Antibody substitutions against a Maritalea Lrp/AsnC family regulator

A loop glutamate, just past an acidic helix, is the most distinctive residue of this site on the Lrp/AsnC family transcriptional regulator from Maritalea. Both the heavy chain (HC) and the light chain (LC) of the starting antibody Fv reach it.

Target sequence: MTTCVFVQLRCHPGKTYEVADAIYEREITSELYSTSGDFDLLMKIYIPDGEDVGMFINDHIVDIPGISRSLTTLTFKAF

Starting Fv: VH: EVQLQQSGAELVKPGASVKLSCKASGYTSLEVLMHWVKQRPGRGLEWIGRINILIGFAKYNEKFKSKATLTVDKPSSTAYMQLSSLTSEDSAVYYCARKDTFPKNKSYYWGQGTTLTVSS VL: QAVVTQESALTTSPGETVTLTCRSSTGAVTRYNYANWVQEKPDHLFTGLIGGMLSRYPGVPARFSGSLIGNKAALTITGAQTEDEAIYFCALRINDENVFGGGTKLTVL

This is the structural model for those sequences.
């Protein structure tokens, strides 16, 4: 069973679309949105069984230029 | 389902430019990447670059940065590749290929190819 | 520049299991190279088989599977069929570029 997580990304000024473009190349994203508030992007990701969530996200996205901060939200139950 | 229709064969002289087109039908709201690929006999496939249809950002194989320019016309769902300063080395079949990375719509469709002949 | 290497040709028989490999000149292939496998049949008919290293595209027969074996990406055909005779290309994401291998011609006799 895969784990659903949401990742919010804060981007450097003017970099949001460049970051979004790079995320499309990471063949892991289920949904991607631009958002208002403290973060600029919201990702929905399904993590494969047996993967460390932090390592999986780090390995795929943390080195994308233009990301200043990320926040991962684990989910427990879909209604 | 998505279909990609590429423009017809081109016969051009060295030094000229050509603009190849790739029109997508079967719209999806989450369309992301259109790739361009060169095929010559005995040389396999070469990735030229890709353009994000929604955002308009292109990335290129370094070898093709001075040769190819990728653009998109969003209202018509048409991607373009312009090849400049043509030489005989540019004679090839060129493909567009649309990759959708979202799991529900995951797909990788290829166009029929456009044959370009550069002849002196 | 990075070079992606595939077997130039392989021969198999109907019902046999065959594995095609895809190696990178820059180092071990990992799942983060997002291997893609594409089938070319006569008259330039290209079909995407596997994306993201492991995932079949919709409509691709279950006999096709992608994997990471040792330091290489692999495409396995379990129970090859005569219509699987084709050229198979892999592509790896290396340094923000996509690099195709030279293609493997699979003959099914």

All structures and binding outcomes here come from computation, with none measured. Numbering is sequential along each chain; antibody residues carry HC or LC, and residues without a prefix belong to the target. Each mutant is made from and compared with the parent sequence, the best design so far, and its substitutions carry forward only if it improves on that parent.

1. What impact does HC R50K/LC R93Q have on binding strength? Predicted binding strength decreases. In the parent, HC R50 forms salt bridges with D21 and E25 on the target helix, and LC R93 also pairs with E25. Lysine keeps the charge but lacks arginine's reach and broad hydrogen-bonding tip, while glutamine is neutral. Either could matter, but the mutant cannot be placed reliably, so its contacts are unknown.

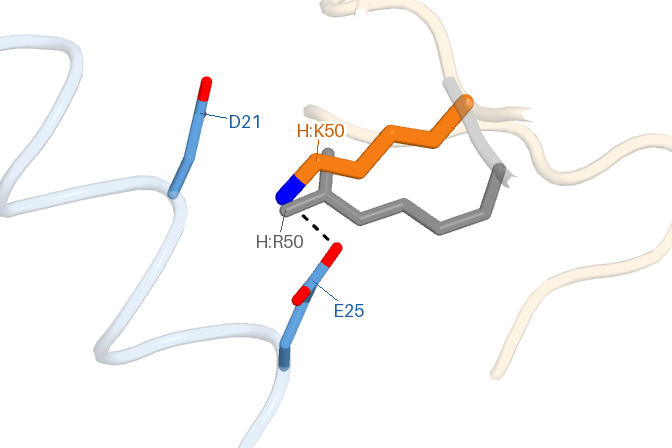
HC R50K is shown beside target D21 and E25, with the old side chain gray, the new one orange and the target residues blue. These views use one predicted model apiece and draw its polar contacts as dashes; some don't hold up in repeat predictions, and the text doesn't count them.

2. Does LC Y32W/LC R93N improve binding to the target? No, a regression is predicted. LC Y32, in CDR-L1, hydrogen-bonds to D59 and rests against D59 and H60. Tryptophan is bulkier and has no hydroxyl, and asparagine at LC 93 cannot form a salt bridge with E25. The mutant's position is uncertain, and neither substitution can be singled out.

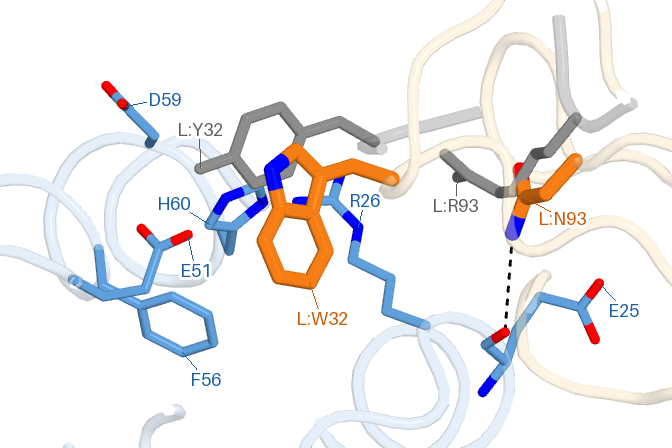
LC Y32W/LC R93N is shown with target E25, R26, D59 and H60.

3. What is the expected binding outcome of HC K59V/LC G52S? Binding is probably diminished. Valine removes the charge with which HC K59 pairs with E25. Serine adds a side chain in CDR-L2, where the backbone of LC G52 hydrogen-bonds to E27, the loop glutamate. That may disturb a close approach, though no dependable model of the complex confirms it.

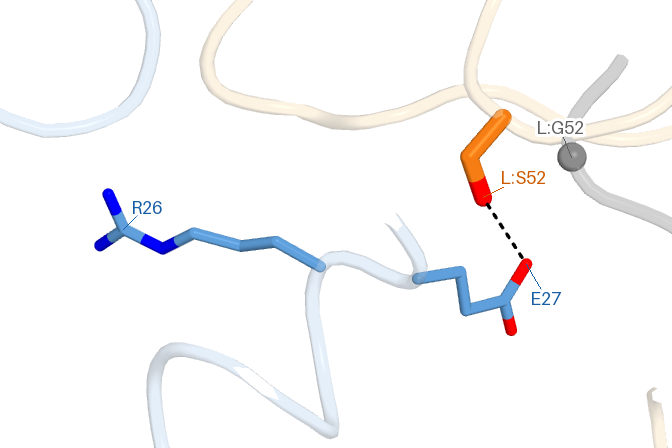
LC G52S is shown beside target R26 and E27.

4. How does HC R50V/HC F57M affect binding strength? Computed binding strength falls sharply. Both positions lie in CDR-H2, facing the helix: HC R50 pairs with D21 and E25, while HC F57 lies across Y17, E18 and D21. The mutant has no clear binding orientation, plausibly because it gives up a complementary charge and a flat packing surface together.

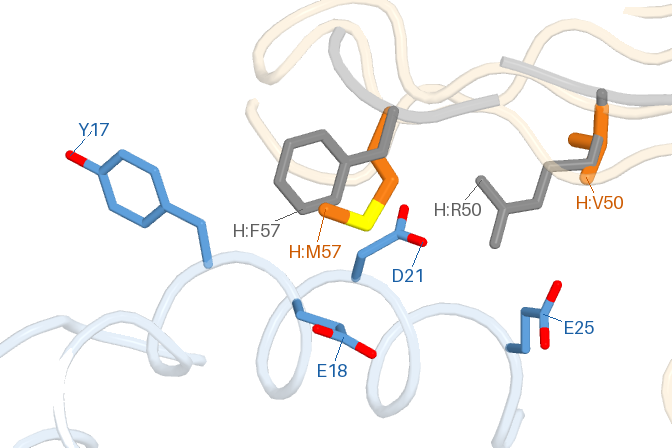
HC R50V/HC F57M is laid onto the parent's pose beside target Y17, E18, D21 and E25.

5. Is LC G52D/LC R93E an improvement in binding? No, it is a large predicted regression. The substitutions put carboxylates where the parent meets E27 through a backbone hydrogen bond and E25 through a salt bridge. Repulsion from these glutamates is a reasonable inference, although the new contacts cannot be established.

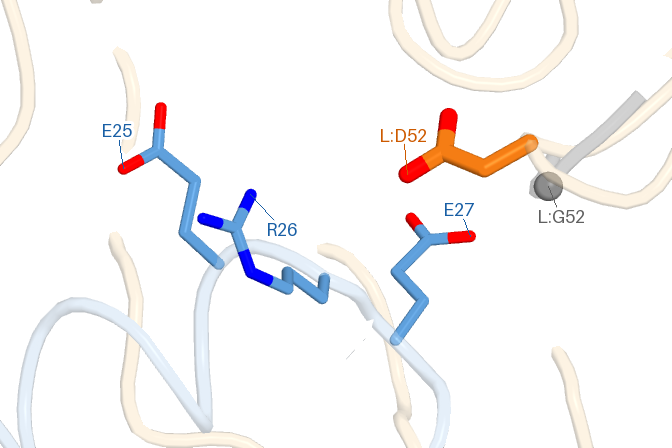
LC G52D is shown near target E25, R26 and E27.

6. What outcome is expected for HC V32L/HC R50K/LC Y34N? Binding is predicted to weaken. HC V32 only grazes Y24, whereas LC Y34 nestles against R26, E27 and H60 and hydrogen-bonds to H60. Asparagine is too small to cover the same surface, and lysine may serve D21 and E25 less well than HC R50. Without a trustworthy pose, both explanations remain tentative.

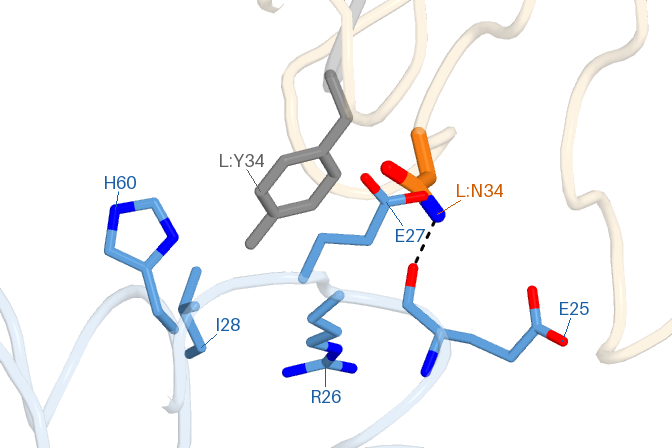
LC Y34N is shown with target E25 through I28 and H60.

7. What does HC T101L/LC Y32L do to binding strength? Predicted strength increases greatly, and this mutant becomes the parent sequence. HC L101, in CDR-H3, packs against E27 as the threonine did. LC L32 still lies against D59 and H60 but gives up the hydrogen bond to D59, while LC M53 gains contact with F56. That bond appears dispensable, and better nonpolar packing may explain the gain, though neither leucine is tested alone.

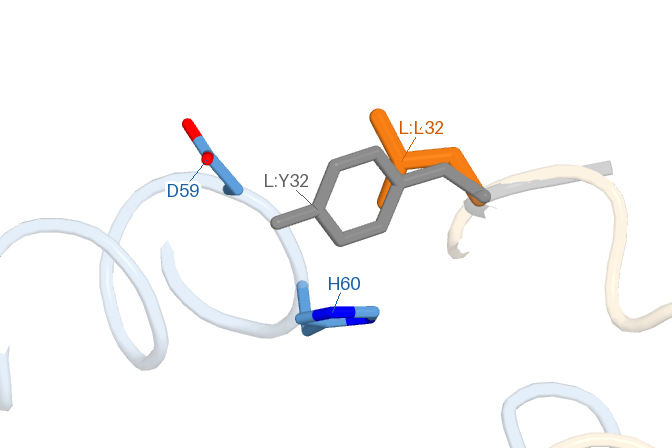
LC Y32L is shown beside target D59 and H60.

8. Does HC P103L/LC Y57G improve binding? No; modelled binding is about the same, so the parent stays. HC L103 makes lighter contact with S30 than proline does, and LC G57 loses a faint touch on E27. Elsewhere, HC V32 meets Y24, HC K104 meets Y46 and HC K106 hydrogen-bonds to the T29 backbone, while HC I55 leaves D21 and HC L101 leaves E27. These shifts may cancel out.

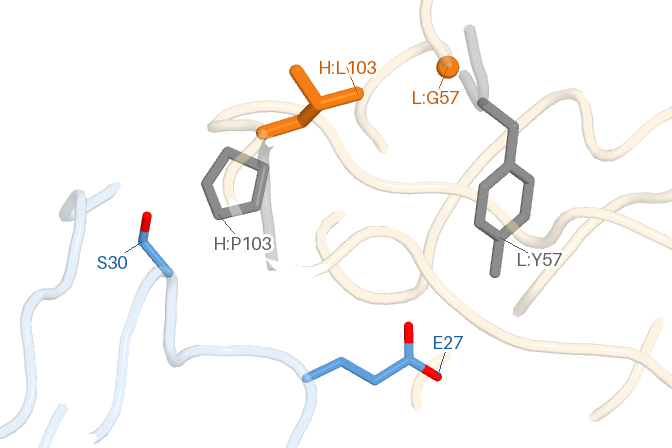
HC P103L/LC Y57G is shown with target E27 and S30.

9. What is the expected outcome of LC L32H/LC Y34W? Binding is predicted to be much weaker. LC H32 keeps the packing against D59 but loses H60. LC W34 still touches R26 and H60, yet trades E27 for I28 and loses the hydrogen bond to H60. HC L101 also slips off E27, suggesting that the larger side chains together spoil the fit around the target loop.

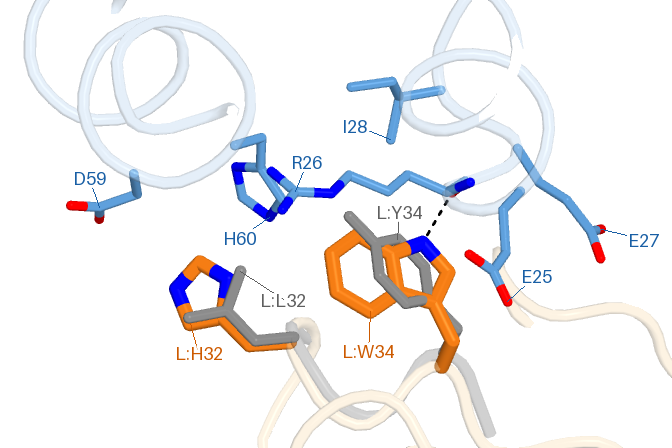
LC L32H/LC Y34W is shown with target R26, E27, I28, D59 and H60.

10. What impact does HC F57V/HC K99N/LC Y34E have? Computed binding strength drops steeply, and no reliable complex emerges. The mutant removes the HC F57 ring from the helix, the HC K99 charge that pairs with E27, and the LC Y34 ring beside R26, E27 and H60. Losing a positive partner for E27 while adding a negative neighbor is probably costly, but each substitution's share is unknown.

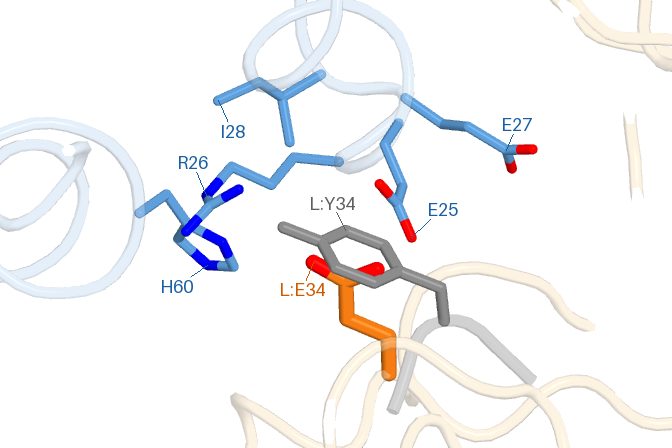
LC Y34E is shown near target R26, E27 and H60.

11. Does HC V32L/LC G52K/LC M53H represent an improvement? No, predicted binding regresses. HC 32 has no stable contact before or after. LC K52 replaces glycine's bond to E27 with packing there and a hydrogen bond to the E25 backbone. LC H53 keeps F56, trades I28 for E27 and bonds to the backbone of R26 and E27, while LC R93 loses its salt bridge with E25. The new hydrogen bonds apparently do not repay the rearrangement.

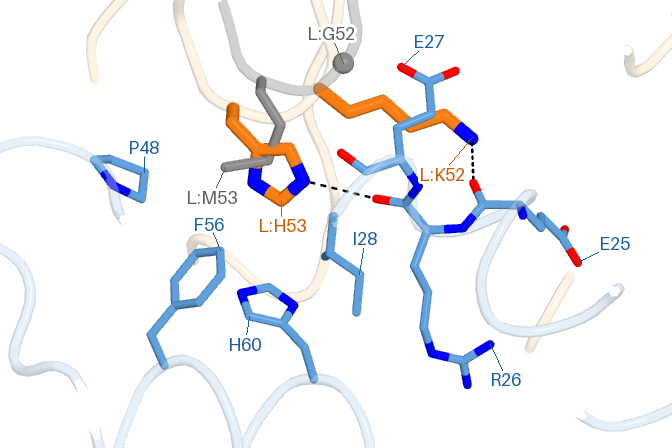
LC G52K/LC M53H is shown with target E25 through I28 and F56.

12. What binding outcome is expected from HC R50W/LC G52R? Greatly diminished binding is predicted. Tryptophan cannot replace the salt bridges from HC R50 to D21 and E25. Arginine at LC 52 offers E27 an opposite charge, but adds considerable bulk where the glycine backbone bonds to it. Lost charge pairing and crowding are both plausible, with the mutant's placement unresolved.

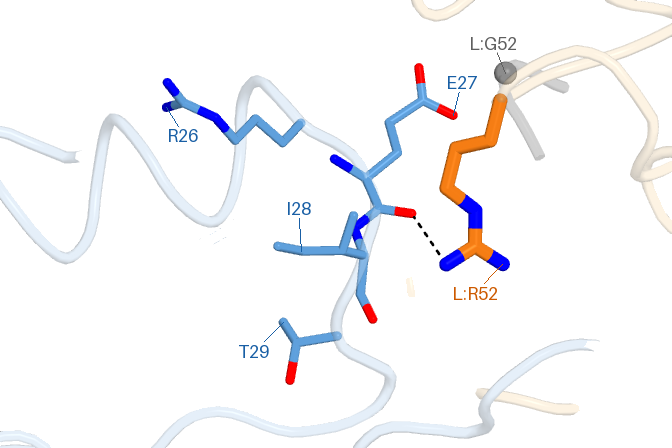
LC G52R is shown beside target R26 through T29.

13. How does HC I55L/LC N98W change binding strength? Modelled strength increases, making this the new parent sequence. HC L55 keeps A20 and D21 but releases Y17. In CDR-L3, LC W98 brushes E27, where asparagine has no lasting target contact. HC K59 stops packing against E25, and LC D96 comes near the like-charged D63. These contacts do not readily explain the gain.

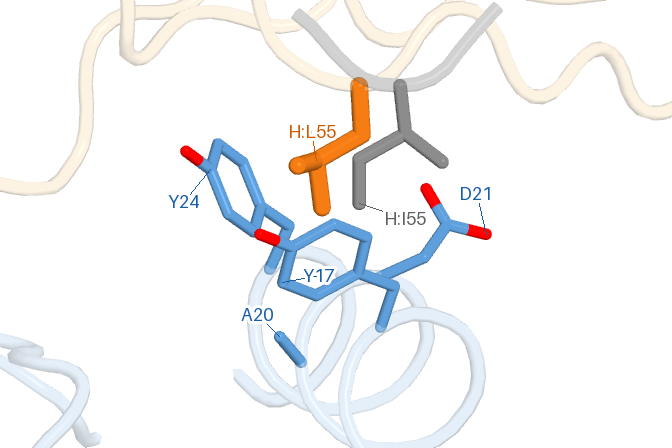
HC I55L is shown with target Y17, A20, D21 and Y24.

14. Is HC G56D/LC R31T better at binding the target? No, it is computed to be worse. LC T31 exchanges arginine's salt bridge with E51 for a hydrogen bond to H60. HC 56 stays out of steady contact, although HC L55 regains Y17, HC K59 pairs with D21 and LC D96 moves away from D63. The lost E51 pairing, or a more negative binder facing an acidic site, may outweigh those gains.

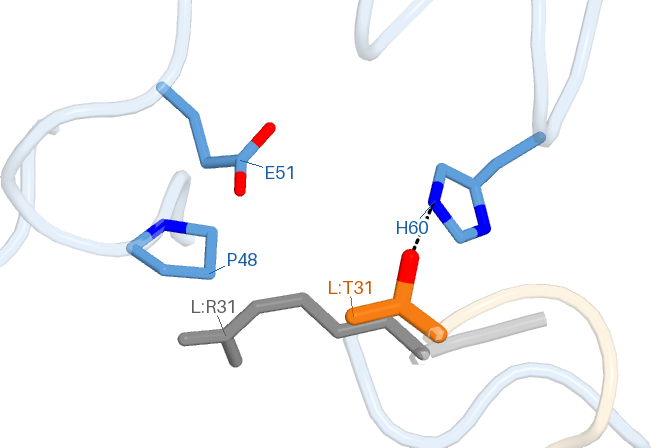
LC R31T is shown with target P48, E51 and H60.

15. What is the expected outcome of HC P103A/LC L32A/LC R93F? Improved binding is predicted, and the mutant becomes the parent sequence. HC A103 loses a slight contact with S30, and LC A32 only skims D59 and H60. LC F93 packs against E25, giving up arginine's salt bridge but also its like-charge encounter with R26. HC L33 now touches E25, LC W98 hydrogen-bonds to it, and LC D96 leaves D63. Less repulsion and a closer fit around E25 may explain the combined effect.

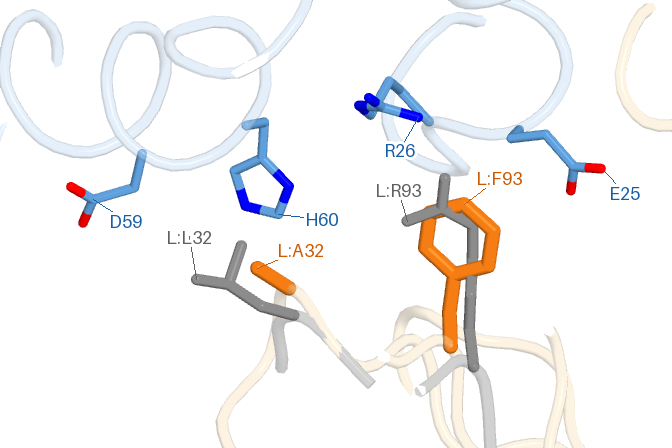
LC L32A/LC R93F is shown with target E25, R26, D59 and H60.

16. What impact does HC L54F/HC F57E have on binding strength? Predicted strength decreases greatly. HC F54 loses leucine's light touch on Y24, and HC E57 scarcely reaches D21, where the ring covered Y17, E18 and D21. Packing also disappears between HC N52 and Y24, HC L55 and A20, and HC F102 and T29, although HC K59 pairs with E25. A carboxylate seems a poor replacement for a ring against this acidic helix.

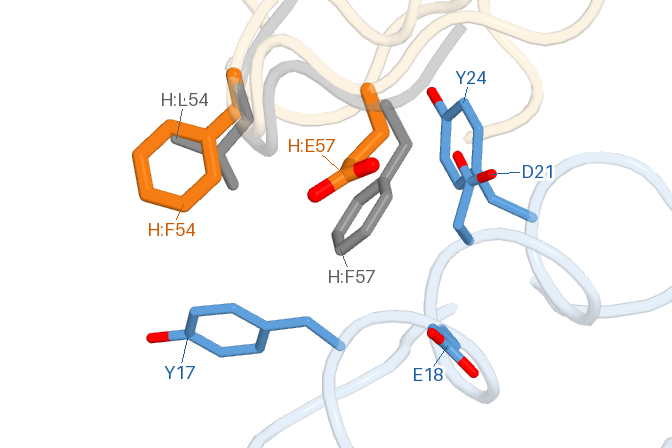
HC L54F/HC F57E is shown with target Y17, E18, D21 and Y24.

17. Does HC E31G/LC G52Q improve binding? No, the prediction is a regression. Glycine removes the packing of HC E31, in CDR-H1, against Y24. LC Q52 keeps the backbone hydrogen bond to E27, and both it and LC W98 now pack against that residue. A side chain can therefore fit at LC 52, but strain there or the lost Y24 contact may cost more than it adds.

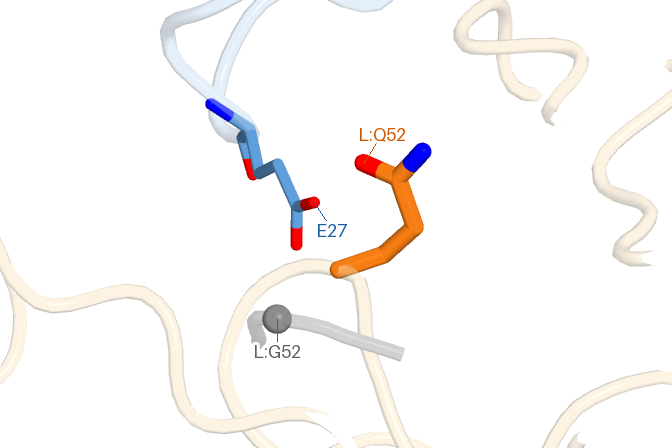
LC G52Q is shown beside target E27.

The best design overall is mutant 15, which carries HC I55L/HC T101L/HC P103A/LC Y32A/LC R93F/LC N98W. It is predicted to bind far better than the starting Fv, and its interface is modelled with confidence.

Final Fv: VH: EVQLQQSGAELVKPGASVKLSCKASGYTSLEVLMHWVKQRPGRGLEWIGRINILLGFAKYNEKFKSKATLTVDKPSSTAYMQLSSLTSEDSAVYYCARKDLFAKNKSYYWGQGTTLTVSS VL: QAVVTQESALTTSPGETVTLTCRSSTGAVTRANYANWVQEKPDHLFTGLIGGMLSRYPGVPARFSGSLIGNKAALTITGAQTEDEAIYFCALFINDEWVFGGGTKLTVL

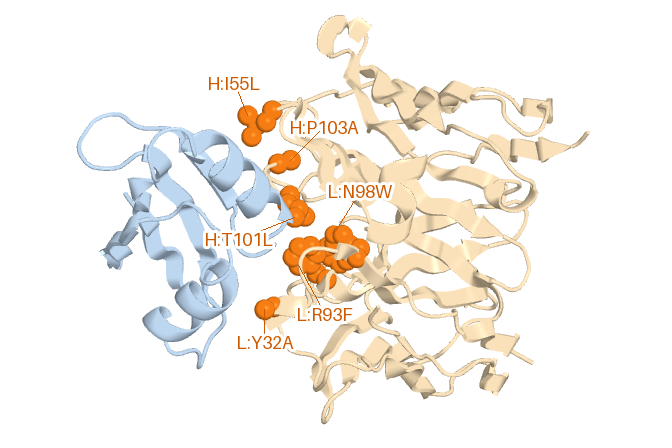
The whole final complex is shown with the target pale blue, the binder pale orange and the side chains that differ from the start as orange spheres.

Against this target, the predictions favor well-placed positive charges: HC R50 for D21 and E25, HC K99 for E27, and LC R31 for E51. Hydrogen bonds support them, from HC N52 to D21, from LC W98 to E25, and from LC N36 and the LC G52 backbone to E27. Aromatic rings cover the neighboring surfaces, with HC F57 on the helix, HC F102 on Y24, T29, S30 and L32, and LC Y34 against the loop and H60.

Elsewhere the predictions favor nonpolar side chains: leucine at HC 55 and HC 101, methionine at LC 53 against I28, P48 and F56, and leucine or alanine at LC 32. At LC 93, beside both E25 and R26, phenylalanine appears in an improved mutant, whereas glutamine, asparagine and glutamate appear only in poorer ones.

They disfavor replacing HC R50, even with lysine, replacing HC F57 or LC Y34, adding a side chain at LC 52, and bringing new carboxylates to this acidic site. Because every mutant combines substitutions, these preferences for individual positions remain inferences.